Student: The target is an ACT domain-containing protein from Ferroplasmaceae: MVNTAEIVRKYIDGNPDLKDYLNRGIINISALSREIMANTGIEDFDATMAALKRYRSNGQAVYNSEILDRSNLEMSSNISLIVIKKSYESLKIITGIIGNLKKLNSINLVETKNSFSLIGDNETIKGFSNFFSDEQIIEHKKDLGQLSIISPEEIEKTKGYINFITMLLYRAGINILQIISFYSDTIIILEEKDLTDAFKIISAKMIER

The starting minibinder is: EEMKLRMRMHIDKDGSIRIKVEIEVKDGDEVSRAEAEYYRDKDGDVDADIKPTGDSDHPRFIKILKLVEEIIAL

Here is the predicted structure of the unmutated complex.
């Protein structure tokens, strides 16, 4: 025995855009009811309609200024990304680079199964690129922007944090090239042309109350 | 022409806002730098401290300061 209201709630909760439009009162309830029935197998149209109306009257805004409260927002231009093929040879080079860094916080390093990725300012990454052969370099992009959100430590308990941020950028037509989120840091790499627009969009939501 | 931009915004518990901007524009051998700090207190009063070096009328510098003013006025 499955509660129609619970199925409808999970359907809407799993689709943030529908949740937003439903709570704003700008979606056709009858059409949405039929879509839910087709995708979930509910056969009771009136029960589905009632569940949607009840959801809307009890719903909260999809995004909330509290999700970004007490966060710091930073941006930097002139960022490069280099992706290096993983091997014992490239590992030795990467280890040497890390061991000889002149400044803390000058780069971000990501190791995955297949690659090492370095992110930093154009000059720093160009300098590091000279240690690798063309065959080791999978990708090298320059003139990117970095957007950094530094959150209170409790952000790891905030559901939908990453989704909220990425959806804001998606709705603005801004492509995310890389995203790194760990502990209290969220780092987003963008094309430089989008950097100031992205900052404005996120900062507006931080200020909105 | 090359522009380096760093900007940081912090919103405090009381709703006050601080925005710091660092911008550098290189045009050949000429380098223009500017730092700006905008503060909006909890009552909405805004104070700004702007310290340009070199060409203070550079269009890119003006554009970024205009962006900061738009943000702080929200």
């Amino acid at each position: 025995m499955v509660n129609t209201a619970e199925i409808v709630r999970k359907y809407i909760d799993g689709n943030p855009d529908l949740k937003d439009y439903l709570n704003r009162g700008i979606i056709n309830i009858s059409a949405l009811s039929r879509e839910i029935m087709a995708n979930t197998g509910i056969e009771d149209f009136d029960a589905t309609m009632a569940a949607l109306k009840r959801y809307r009257s009890n719903g909260q805004a999809v995004y909330n200024s509290e999700i970004l409260d007490r966060s710091n927002l930073e941006m930097s231009s002139n960022i490069s990304l280099i992706v290096i093929k993983k091997s014992y040879e490239s590992l030795k080079i990467i280890t040497g680079i890390i061991g000889n860094l002149k400044k803390l916080n000058s780069i971000n390093l990501v190791e995955t199964k297949n690659s090492f990725s370095l992110i930093g300012d154009n000059e720093t990454i160009k300098g590091f690129s000279n240690f690798f052969s063309d065959e080791q370099i999978i990708e090298h992009k320059k003139d990117l922007g970095q957007l950094s959100i530094i959150s209170p430590e409790e952000i790891e308990k905030t559901k939908g944090y990453i989704n909220f941020i990425t959806m804001l950028l998606y709705r603005a037509g801004i492509n995310i090239l890389q995203i790194i989120s760990f502990y209290s840091d969220t780092i987003i790499i963008l094309e430089e042309k989008d950097l100031t627009d992205a900052f404005k969009i996120i900062s507006a939501k931080m200020i909105e109350r | 022409e090359e522009m380096k931009l760093r900007m940081r915004m912090h919103i405090d518990k009381d709703g006050s806002i601080r925005i710091k901007v660092e911008i550098e524009v290189k045009d050949g051998d000429e380098v223009s730098r500017a730092e700006a700090e905008y503060y909006r207190d909890k009552d909405g009063d805004v104070d700004a401290d702007i310290k340009p070096t070199g060409d203070s009328d550079h269009p890119r510098f003006i554009k970024i300061l205009k962006l900061v003013e738009e943000i702080i006025a929200l």

Tutor: Every structure and binding outcome we discuss is a computational prediction, not a measurement.

Student: The binder's helical Lys66 has no steady target contact. What happens to binding with arginine in its place?

Tutor: It probably stays level. Arginine keeps the positive charge and likewise finds no partner, so the starting design remains the parent sequence.

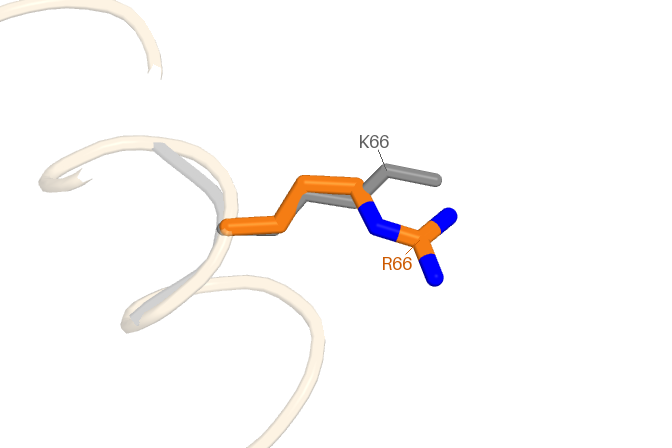
Arginine in place of Lys66, with the old side chain gray and the new one orange; target residues, blue in these views, are too distant to appear. Only one of the repeated predictions is pictured each time, with dashes for its possible hydrogen bonds; some don't hold up in repeat predictions, and the text doesn't count them.

Student: The binder's His10, on its first strand, hydrogen-bonds to and rests against the target's Asn72, while Ile17, on its second, meets the target's Ile207. Does binding drop with leucine in place of His10 and tryptophan in place of Ile17?

Tutor: Yes, predicted binding drops sharply. Leu10 only grazes the target's Arg70, Ser71 and Asn72, while Trp17 still meets Ile207. Leucine may suit that polar patch poorly, or tryptophan may be too bulky; the pair cannot tell us which.

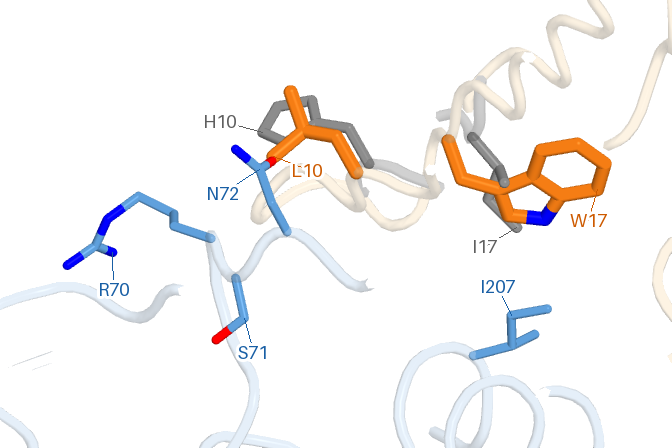
Leucine in place of His10 and tryptophan in place of Ile17, with target Arg70, Ser71, Asn72 and Ile207.

Student: Is glutamine in place of His10, alone, likely to hurt the interaction?

Tutor: No, it probably stays the same. Gln10 lies against the target's Asn72 without the hydrogen bond, so that bond seems dispensable.

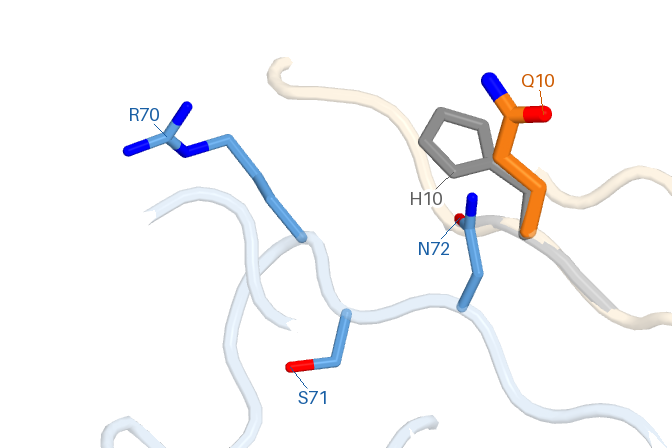
Glutamine in place of His10, with target Arg70, Ser71 and Asn72.

Student: The binder's loop residue Lys13 leans on the target's Arg70. How does a variant with glutamine there compare with the parent sequence?

Tutor: Its predicted affinity is a close match. Gln13 keeps that contact, which apparently needs no positive charge.

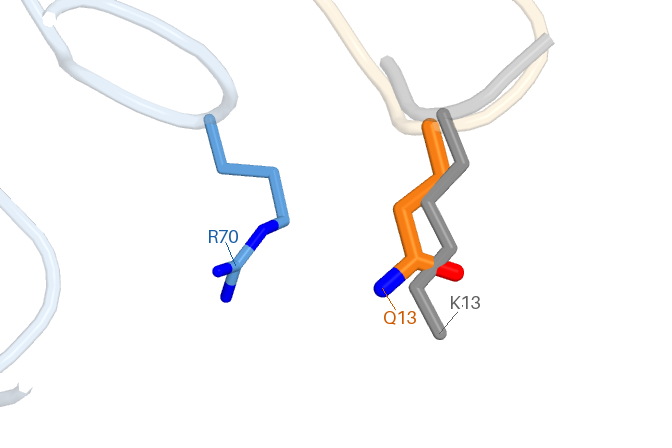
Glutamine in place of Lys13, with target Arg70.

Student: Arg6, on the binder's first strand, touches the target's Ser76. What happens with phenylalanine in its place?

Tutor: Binding probably holds level. Phe6 lies against the target's Glu74 instead, and the binder's Arg8 gains a salt bridge to that glutamate, apparently without net benefit.

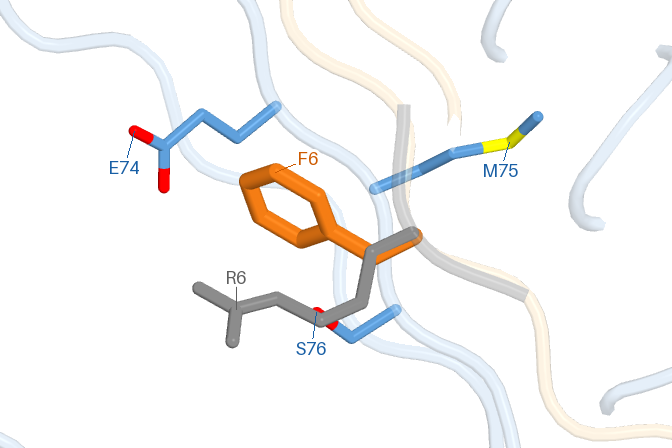
Phenylalanine in place of Arg6, with target Glu74, Met75 and Ser76.

Student: On that strand, Leu5 contacts the target's Met75 and forms backbone hydrogen bonds with Ser77, and Ile11 sits against the target's Met206 and Ile207. Does binding drop with glutamine in place of Leu5 and phenylalanine in place of Ile11?

Tutor: Yes, it is predicted to drop. Gln5 keeps the backbone bonds but rests on Ser77 instead of Met75. Phe11 merely brushes Met206, Ile207 and the target's Arg70 to Asn72. The ring may fit poorly, though either substitution could be responsible.

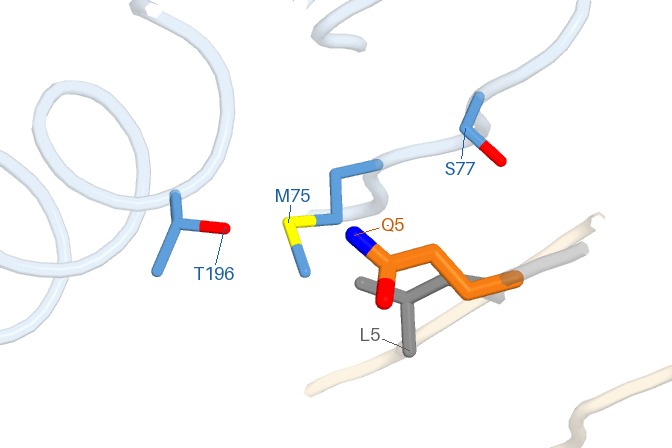
Glutamine in place of Leu5, with target Met75, Ser77 and Thr196.

Student: Are lysine in place of Arg6 and aspartate in place of His10 likely to hurt, given the old contacts with the target's Ser76 and Asn72?

Tutor: No, the interaction probably stays the same. Lys6 retains Ser76, and Asp10 both touches and hydrogen-bonds to Asn72. These polar replacements seem to do the same jobs.

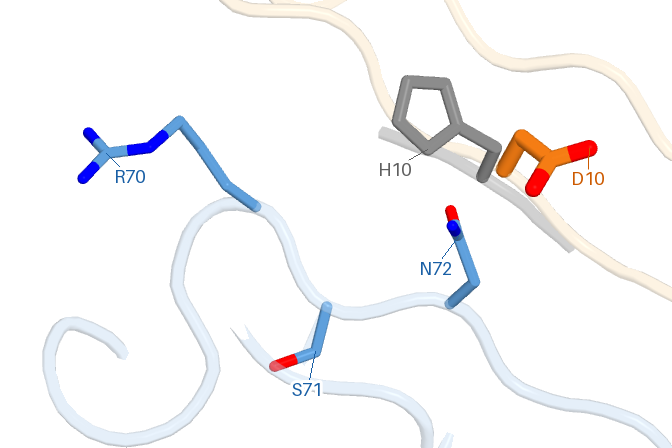
Aspartate in place of His10, with target Arg70, Ser71 and Asn72.

Student: Glu2, early in the binder's first strand, hydrogen-bonds to the target's Asn78. How does asparagine in its place compare?

Tutor: It closely matches the parent sequence in predicted affinity. The shorter Asn2 makes no lasting contact, suggesting that this peripheral bond contributes little.

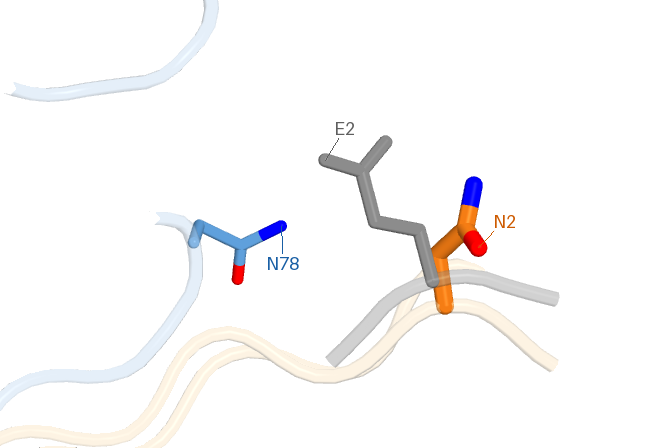
Asparagine in place of Glu2, with target Asn78.

Student: Along the same strand, Lys4 rests on the target's Asn78 and Arg8 on its Glu74. What happens with leucine in place of Lys4 and isoleucine in place of Arg8?

Tutor: Binding probably deteriorates. Both contacts persist, so they don't explain the decline. Trading positive charges for hydrophobic groups beside polar and acidic target residues may be costly, but neither substitution is isolated.

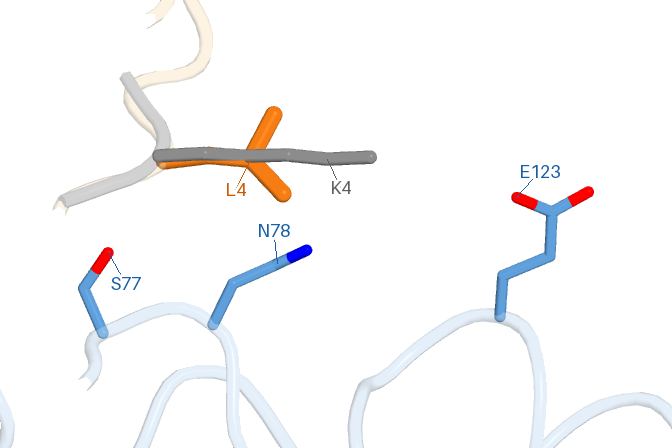
Leucine in place of Lys4, with target Ser77, Asn78 and Glu123.

Student: Does binding drop with arginine in place of Lys13, beside the target's Arg70?

Tutor: No, it is expected to hold steady. Arg13 touches Arg70 despite their like charges. With glutamine also tolerated, charge seems to matter little here.

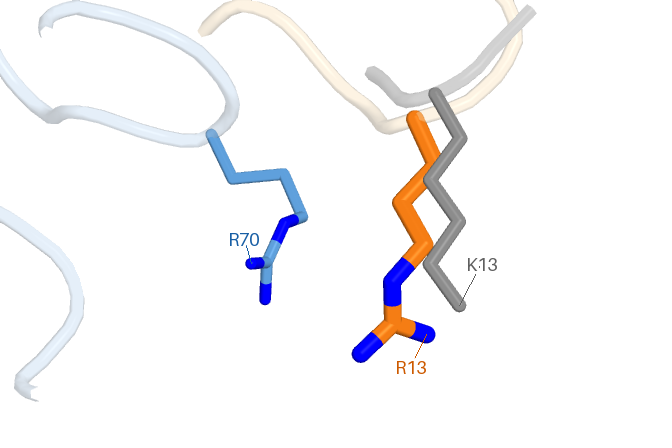
Arginine in place of Lys13, with target Arg70.

Student: Is valine in place of Leu5, which touches the target's Met75 and bonds to Ser77, likely to hurt?

Tutor: No, the interaction probably stays the same. Val5 loses Met75 but preserves the backbone bonds, which appear to matter more. Losing that Met75 contact is therefore unlikely, by itself, to explain the earlier decline with Gln5 and Phe11.

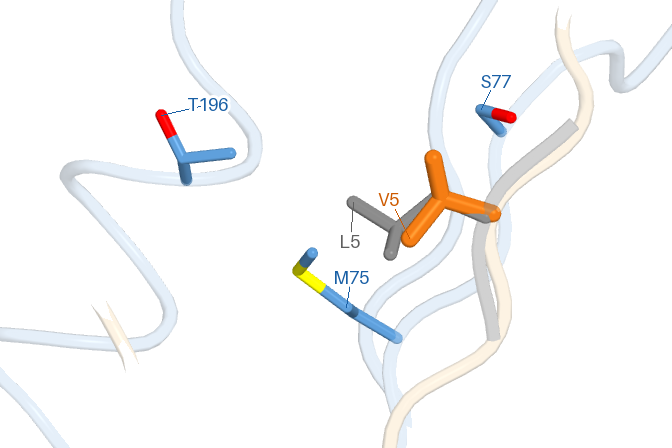
Valine in place of Leu5, with target Met75, Ser77 and Thr196.

Student: The binder's Ile11 meets the target's Met206 and Ile207, and its helical Leu67 meets the target's Thr196 and Lys200. How does a variant with valine in place of Ile11 and tyrosine in place of Leu67 compare?

Tutor: It is predicted to outperform the parent sequence and takes over that role, with both substitutions. Val11 keeps only Met206. Tyr67 retains both contacts, reaches the target's Met75 and hydrogen-bonds to the backbone of Thr196. The binder's Met9 also gains contact with the target's Phe199, while Ile71 loses it. Tyrosine's longer reach and hydroxyl offer a plausible explanation, but valine may contribute too.

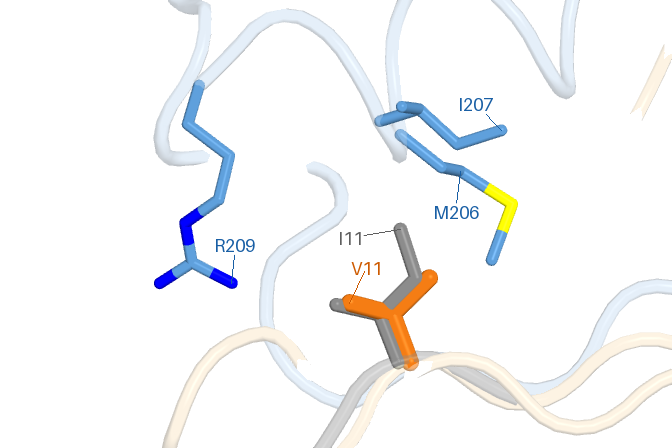
Valine in place of Ile11, with target Met206, Ile207 and Arg209.

Student: His10 still bonds to the target's Asn72, while Ile23, on the binder's second strand, has no steady target contact. What happens with glutamine in place of His10 and methionine in place of Ile23?

Tutor: Binding probably stays level. Gln10 again touches Asn72 without the bond, and Met23 finds no partner, consistent with the earlier tolerance of glutamine.

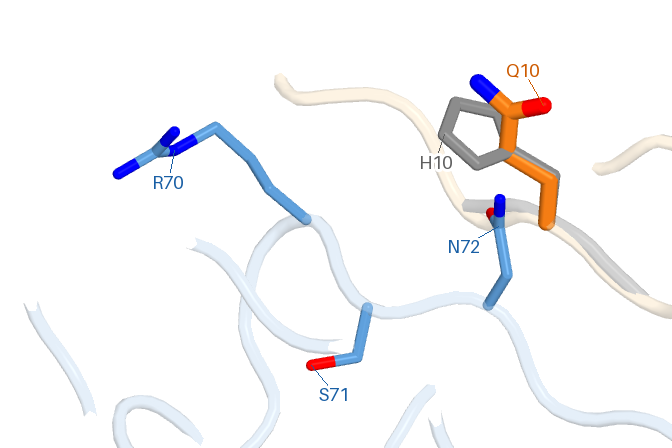
Glutamine in place of His10, with target Arg70, Ser71 and Asn72.

Student: Leu74, the binder's C-terminal residue, lies against the target's Ala204 and Ile207. Does binding drop with glutamine in its place?

Tutor: No, predicted binding climbs, and this variant becomes the parent sequence. Gln74 keeps both contacts and adds a hydrogen bond to the target's Ser203, while the binder's Ile71 regains Phe199. Glutamine likely suits this mixed surface because its carbon stem can pack while its amide bonds.

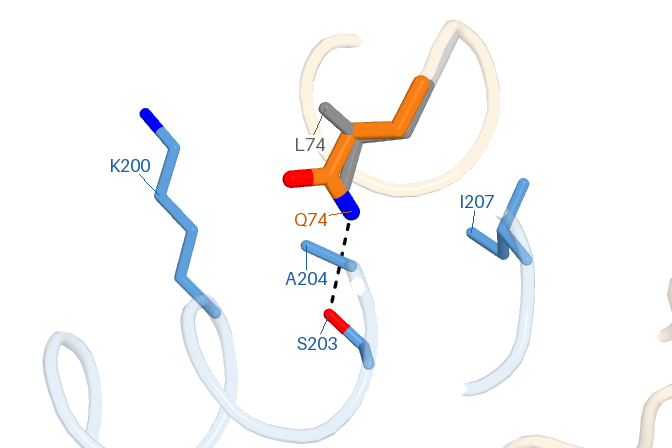
Glutamine in place of Leu74, with target Lys200, Ser203, Ala204 and Ile207.

Student: Arg40, on the binder's third strand, only skims the target's Ile207. Is leucine in its place likely to hurt?

Tutor: Yes, it likely does. Leu40 has no steady target contact, and the binder's Gln74 loses its contact with Ile207. Arginine may help position that residue, so its value could be indirect.

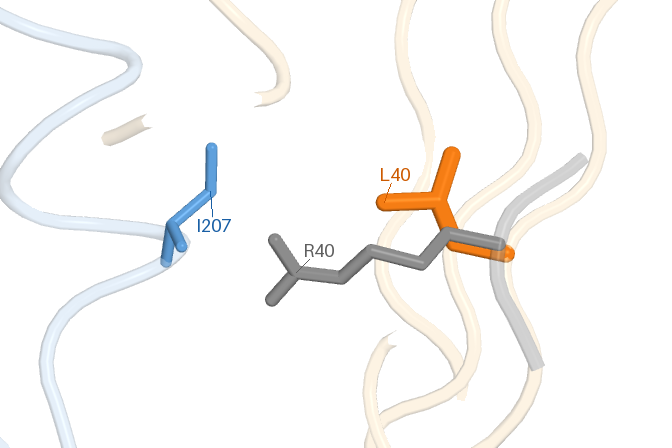
Leucine in place of Arg40, with target Ile207.

Student: The binder's Glu2 no longer has a steady target contact in this parent sequence. How does proline in its place compare?

Tutor: Predicted affinity is about equal. Pro2 also stays unengaged, and a rigid residue seems harmless this near the chain's end.

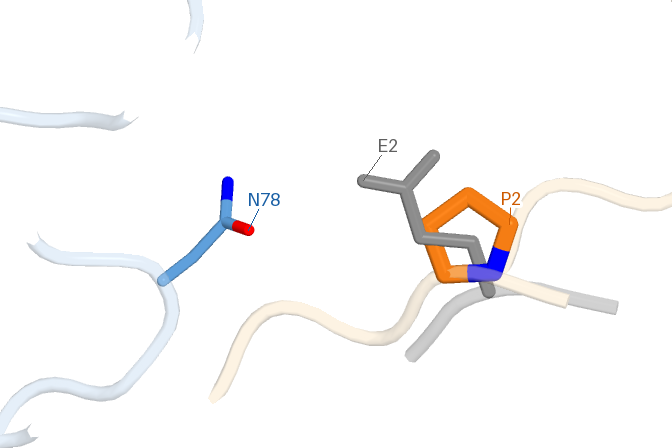
Proline in place of Glu2, with target Asn78.

Student: On the binder's first strand, Met3 grazes the target's Ser77 and Asn78, while Met7 pairs backbones with the target's Met75 and packs against Met75 and Phe199. What happens with glutamate in place of Met3 and valine in place of Met7?

Tutor: Binding probably deteriorates. Val7 retains those contacts, but Glu3 lies near the target's like-charged Glu192, which gains a salt bridge with the binder's Arg60. The binder's Met9 loses Ile207, and Tyr67 gains Phe199 but loses Met75 and its bond to Thr196. Repulsion, repacking around the smaller valine, or both could be responsible.

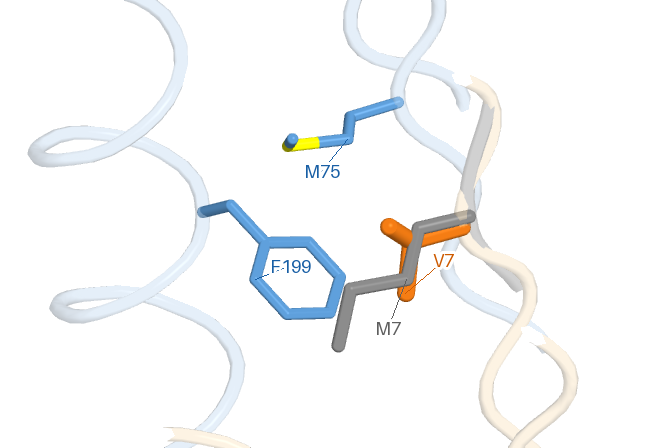
Valine in place of Met7, with target Met75 and Phe199.

Student: Which design comes out best, and what does this target want?

Tutor: The best predicted binder carries valine in place of Ile11, tyrosine in place of Leu67 and glutamine in place of Leu74: EEMKLRMRMHVDKDGSIRIKVEIEVKDGDEVSRAEAEYYRDKDGDVDADIKPTGDSDHPRFIKILKYVEEIIAQ

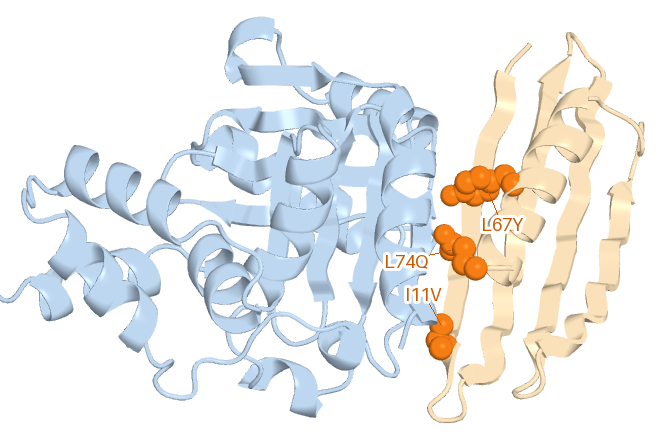
The final complex, with the target pale blue, the binder pale orange and the side chains that differ from the start as orange spheres.

Tutor: The predictions favor a binder strand whose residues 5, 7 and 9 pair backbones with the target's Ser77, Met75 and Leu73. Hydrophobic side chains at binder positions 7, 9, 11, 17 and 71 cover the target's Met75, Phe199, Met206 and Ile207. Alongside these, they favor residues that both pack and hydrogen-bond: glutamine at 74 for the target's Ser203, and tyrosine at 67, seen only together with Val11, for Thr196. The binder's Glu70 and Lys26 form modelled salt bridges with the target's Lys200 and Glu123, though neither is varied.

Binder positions 2, 6, 13 and 66 appear tolerant, and position 10 accepts several polar residues. The predictions favor keeping Arg40 rather than leucine. They also argue against these pairs, without singling out either member: Leu10 with Trp17 above all, Gln5 with Phe11, Leu4 with Ile8, and Glu3 with Val7.